Interviewer: What is the target?

Designer: Mannose-6-phosphate isomerase from Actinomycetota. The site is mostly loops, with some strand residues and a short helical stretch.

Interviewer: The target sequence is MHEPSVRVVRRDQLSDDTPQTSGLHRAVAFDSRNPDAKVLSAFLSTVLPGAATGAHHHGDQETILYVLEGTARYRWGDRLQHVVEAGPGDFVFIPAHTPHQEVNASADRPTVWVVTRSNPDPIVVNLPELDKFAEPATREYPHP

The starting minibinder is QRYPDRYGYNQPVSEYNLAAQRVGQALAERGVDPEDPTLSDEDRAALSALLAEMSDEEREIVLEGWEDDPLYDQIKALVDAQ

How do they meet?

Designer: A binder loop runs along target A52 to G54 and V124 to N126, while binder helices face target D131, K132 and F133. All structures and binding effects here are computed, not measured. Each mutant is compared with the template, the best design so far.

Interviewer: What do E15R, Q21Y and G65Q do to binding?

Designer: They leave predicted binding about unchanged, so the template stays. Binder E15 sat near the like-charged target E140, Q21 hydrogen-bonded to target D131, and G65 grazed target K132. The mutant's pose is uncertain, so any trade-off is hidden.

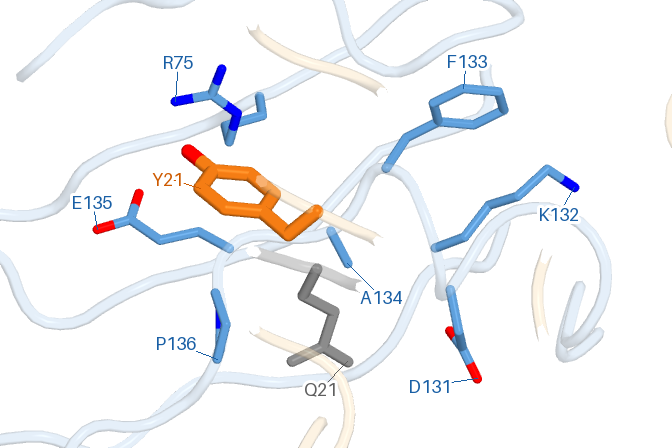
Q21Y near target D131, K132 and P136, with the old side chain gray, the new orange and target residues blue, as in all close-ups. In every panel, a dashed line is a polar contact in that particular model; a bond that most other predictions lack is treated as absent in the text.

Interviewer: Is the binder improved by Y7H?

Designer: It appears not; predicted binding worsens. The loop tyrosine only brushed target V124, and the mutant can't be placed reliably, so contacts offer no explanation.

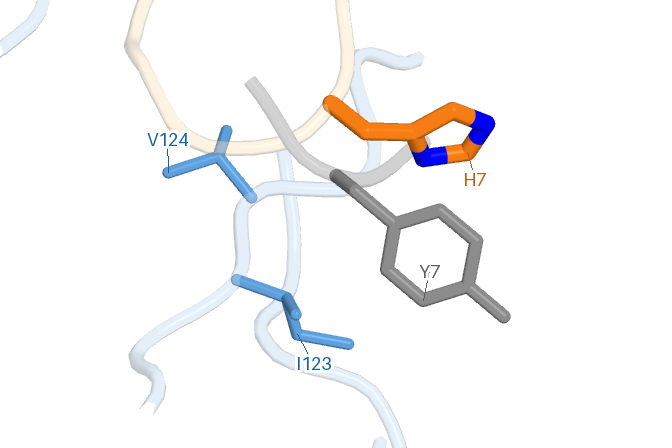
Y7H beside target I123 and V124.

Interviewer: True or false: V13A, G24R and W66Y would favor binding.

Designer: False; they are predicted to disfavor it. Binder V13 lay against target A52, P136 and A137, G24 grazed target K132, and W66 rested on target K132 and F133. Alanine offers less nonpolar surface and arginine might repel the lysine, but the new pose is unresolved.

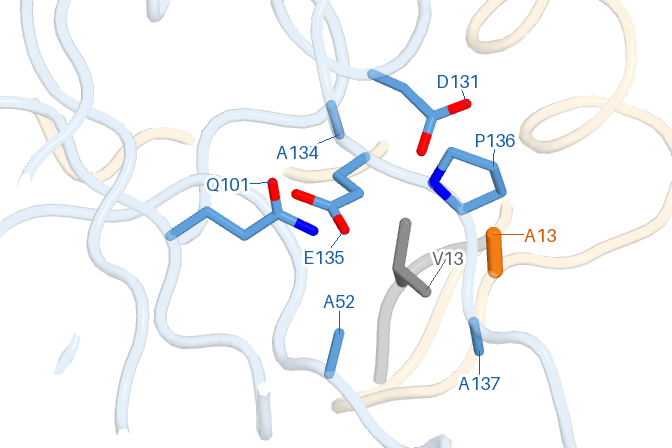
V13A, laid onto the template's pose, near target A52, P136 and A137.

Interviewer: Would you keep or drop E15V, A28I and L71E?

Designer: Keep them; predicted binding improves, making this the template. Valine in the loop still touches target E140, without the like charge. In helix 1, isoleucine reaches target Q81 and F133, where alanine had no lasting contact. In helix 4, glutamate gains a salt bridge to target R79. Each plausibly helps, but none is isolated.

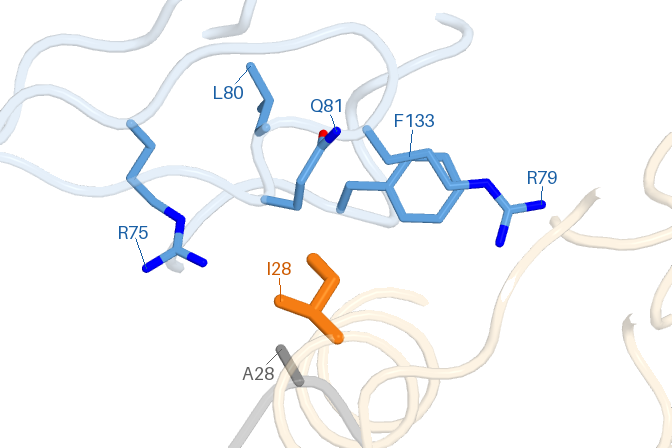
A28I near target Q81 and F133.

Interviewer: Do Y9G, N17Q and Q25N weaken binding?

Designer: Yes, greatly, in the prediction. Binder Y9 lay on target P19, N17 hydrogen-bonded to target D131, and Q25 to the backbone of target F133. Removing a ring and changing both amides' reach could disrupt these, though no dependable pose emerges.

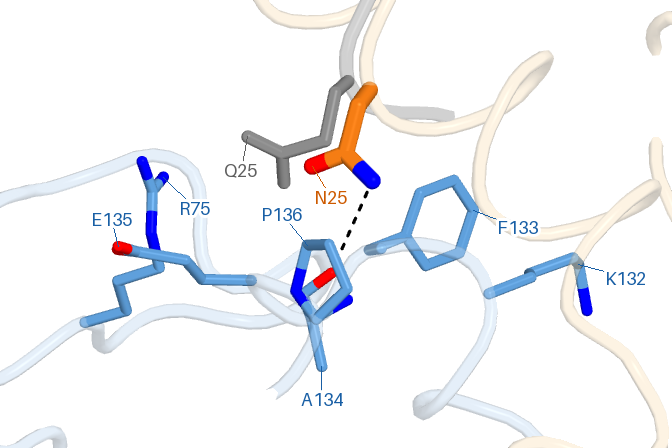
Q25N near target R75, F133 and E135.

Interviewer: Is binding lost with V13A, G24L and I28L?

Designer: Yes, predicted binding declines sharply. Alanine shrinks the side chain against target A52 and A137, leucine adds bulk near target K132, and I28L reshapes the contact with target Q81 and F133. With the pose in doubt, the cause stays open.

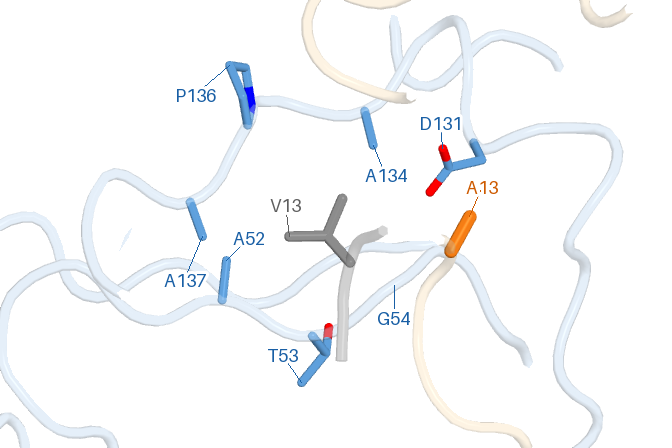
V13A, overlaid on the template's pose, near target A52 and A137.

Interviewer: What does W66F do?

Designer: It leaves predicted binding about the same, so the template stands. Phenylalanine in helix 3 covers target K132 and F133 as tryptophan did, suggesting the smaller ring suffices, although binder S14 and N17 lose hydrogen bonds to target D131.

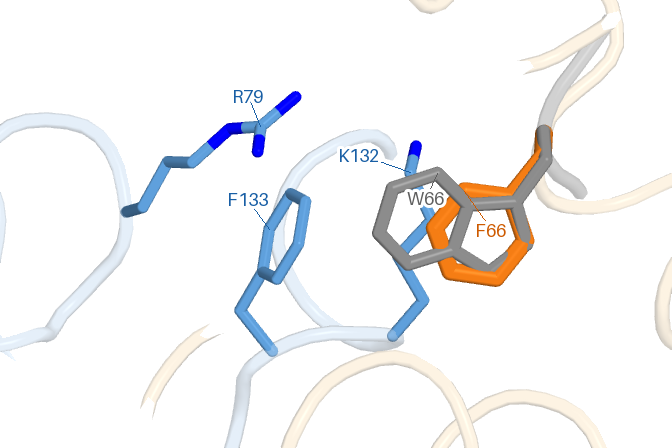
W66F beside target K132 and F133.

Interviewer: Is the binder improved by G8R, P12N and V13A?

Designer: Apparently not; modelled binding worsens. Binder G8 made backbone hydrogen bonds to target R26 and P122, P12 rested on target T21, and V13 paired backbones with target A52. All the replacements make only glancing contact. Glycine and proline may help shape this loop to fit.

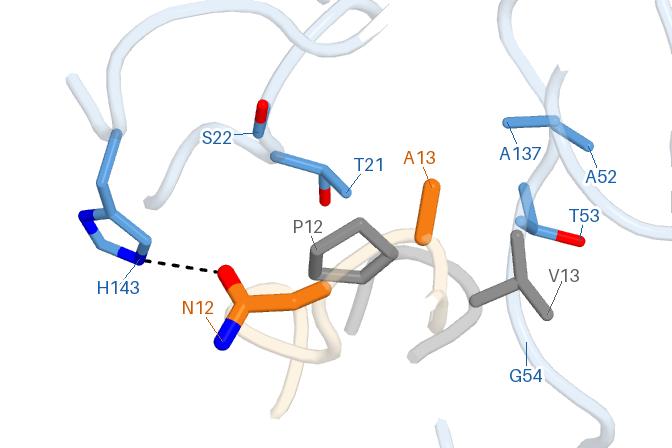
V13A and P12N near target T21, A52 and G54.

Interviewer: True or false: S14K would favor binding.

Designer: False; it is expected to disfavor it. The serine's backbone hydrogen-bonded to target D131, which lysine hardly reaches despite its opposite charge. Contacts earlier in the loop also rearrange, so fit seems to outweigh charge here.

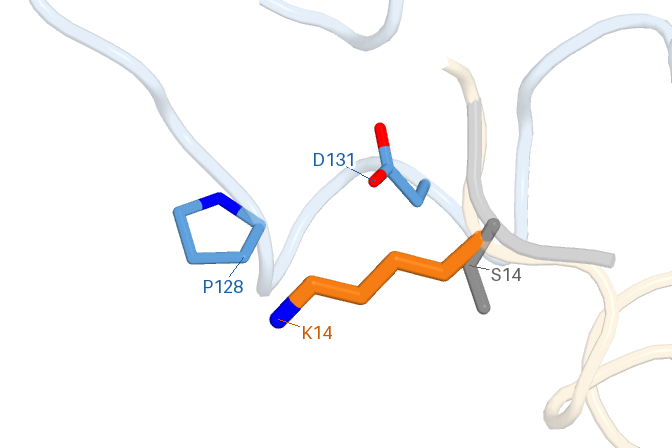
S14K near target P128 and D131.

Interviewer: Keep or drop G8N, A20D and Q21V?

Designer: Drop them; predicted binding suffers, and the pose moves. Asparagine trades the glycine's backbone bonds for bonding to target N126, and aspartate leans on target K132, which alanine grazed. Valine still touches target K132 and P136 but loses glutamine's hydrogen bonds to target D131, a plausible cost.

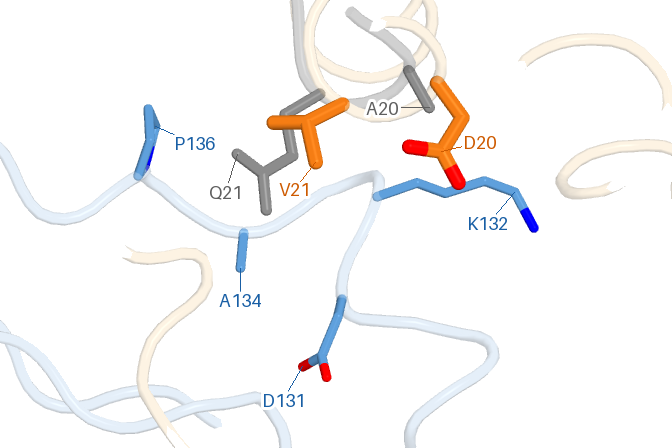
Q21V and A20D near target D131, K132 and P136.

Interviewer: Does Y7H weaken binding on this template?

Designer: No, it is predicted to strengthen it, and becomes the template. Tyrosine here hydrogen-bonded to target T18 and D31, whereas histidine only skims target D121 to I123. Binder Q25 regains contact with target E135, but hydrogen bonds are lost elsewhere, so contacts don't explain the gain. The same edit hurt earlier, so background matters.

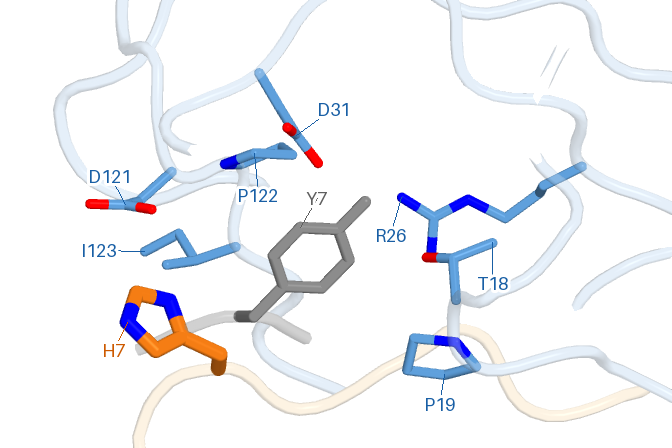
Y7H among target T18, D31 and P122.

Interviewer: Is binding lost with H7M, N17Q and P34E?

Designer: Yes, computed binding falls steeply. Methionine finds no stable contact, while glutamate in place of the loop proline adds a salt bridge to target R79. The longer glutamine loses the hydrogen bond to target D131, as do binder S14 and Q21's side chain, which may outweigh that bridge.

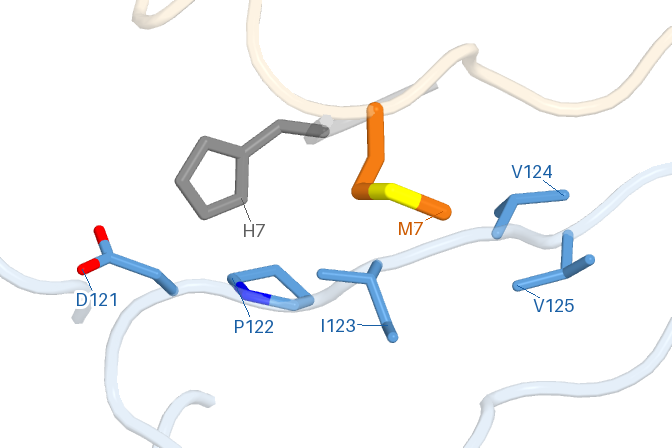
H7M near target D121, P122 and I123.

Interviewer: Explain what H7Y, E29A and D69E do.

Designer: They enhance predicted binding, giving a new template. The restored tyrosine brushes target P19 and P122, and binder position 29 stays off the interface. Glutamate keeps aspartate's salt bridges to target R79 and K132 and, being longer, also reaches target F133. Binder Q11 regains its backbone bond to target N126. Credit can't be divided among the edits.

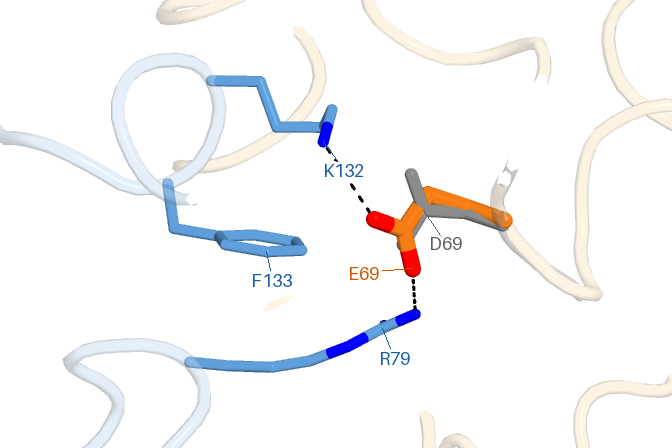
D69E with target R79, K132 and F133.

Interviewer: Is the binder improved by Y7H, Y16R and W66F?

Designer: It appears not; the prediction hardly changes, and the template stays. Histidine grazes target I123, arginine gives up tyrosine's faint contact with target E140, and phenylalanine again covers target K132 and F133.

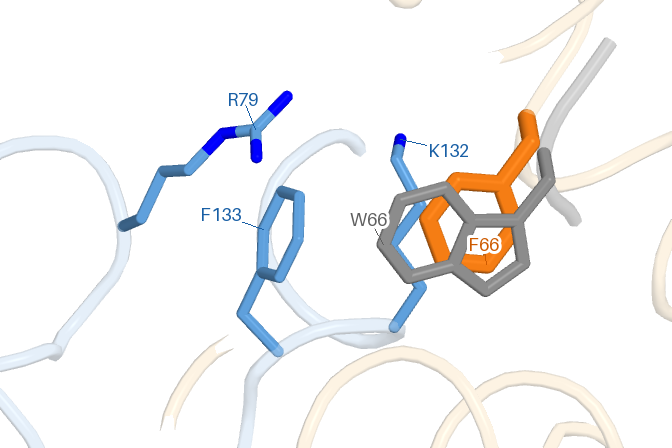
W66F near target R79, K132 and F133.

Interviewer: True or false: Q1M, Q25L and W66L would favor binding.

Designer: False; the model strongly disfavors them. Binder position 1 stays clear of the target. Leucine at 25 touches target F133 and A134 but can't replace glutamine's hydrogen bonds to target R75 and the F133 backbone. Leucine at 66 keeps target K132 but loses F133. Either loss could matter, and binder V13 also leaves target A52.

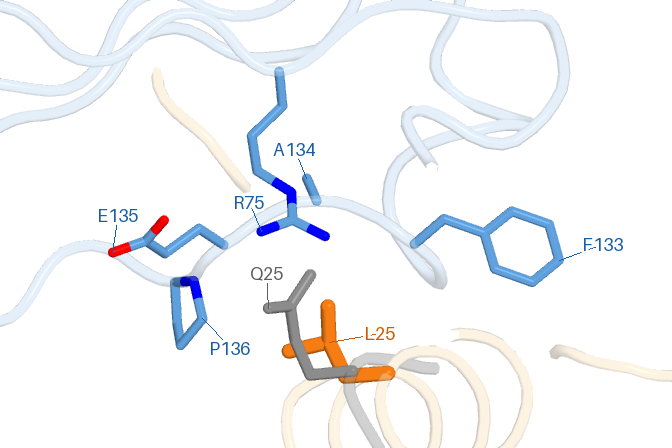
Q25L near target R75, F133 and A134.

Interviewer: Would you keep or drop R2K?

Designer: Drop it; modelled binding suffers. Near the binder's N-terminus, lysine forms a salt bridge to target D17 where arginine had no persistent contact, so contacts don't account for the decline.

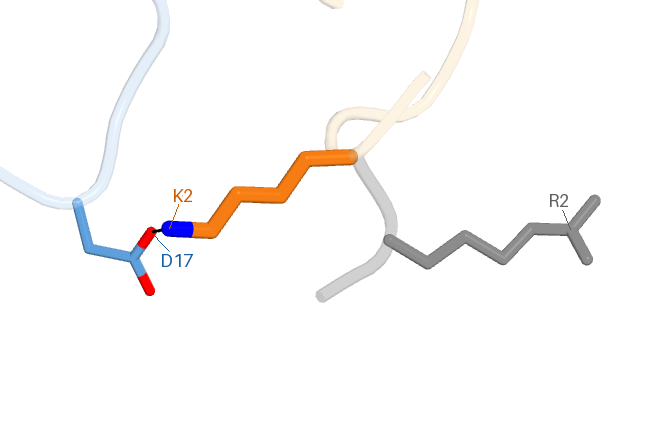
R2K near target D17, with the old binder laid onto the new pose.

Interviewer: Do Y3L, P34Q and E69Q weaken binding?

Designer: Yes, they are predicted to. Leucine gains contact with target P19, and glutamine at 34 touches target R79 as proline did. E69Q swaps the salt bridges to target R79 and K132 for hydrogen bonding to R79. That lost charge is a plausible cause, even though binder D68 now pairs with target K132.

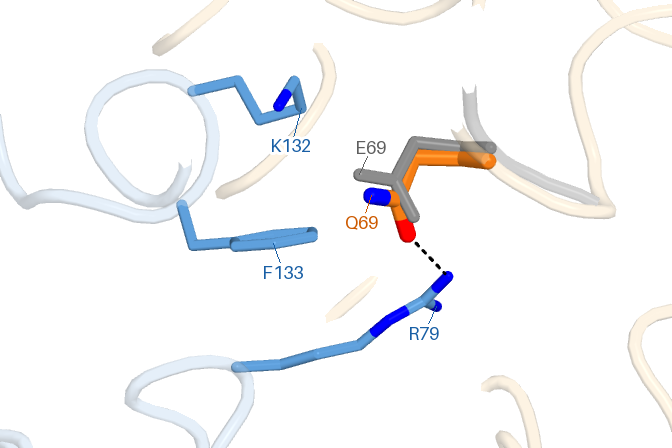
E69Q with target R79, K132 and F133.

Interviewer: Which design is best overall?

Designer: The one carrying E15V, A28I, E29A, D69E and L71E, with tyrosine back at position 7. It is predicted to bind far better than the start, with a confidently modelled interface: QRYPDRYGYNQPVSVYNLAAQRVGQALIARGVDPEDPTLSDEDRAALSALLAEMSDEEREIVLEGWEDEPEYDQIKALVDAQ

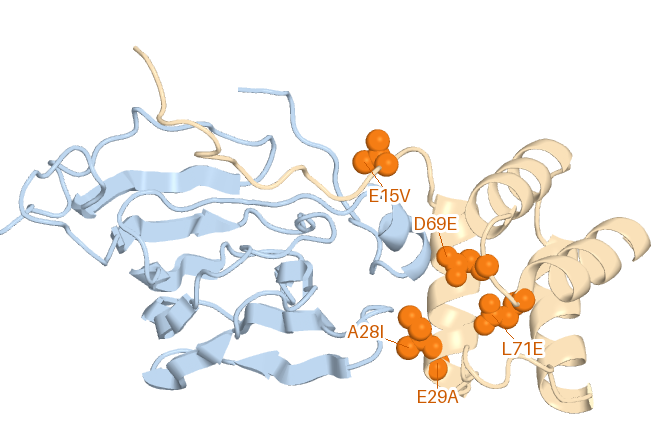
The final complex, target pale blue and binder pale orange, with side chains that differ from the start as orange spheres.

Interviewer: What does this target want from a binder?

Designer: The predictions favor a close-fitting loop from binder Y9 to S14, pairing backbones with target A52 and G54, with a ring against target P19 and valine against target A52 and A137. They favor amides at binder N17 and Q21 for target D131, and at Q25 for target R75 and the F133 backbone. Target F133 suits nonpolar neighbors: isoleucine at binder 28 and tryptophan or phenylalanine at 66. Glutamates at binder 69 and 71 complement target R79, with 69 also pairing with target K132, while binder 15 is uncharged beside target E140.

They disfavor lysine at binder 14 and at 2. Mutants that shrink binder V13, replace G8, lengthen N17, make Q21 or Q25 aliphatic, or neutralize E69 also fare worse, though those edits always come with others. An added salt bridge is no guarantee, and binder position 7 needs judging afresh in each background.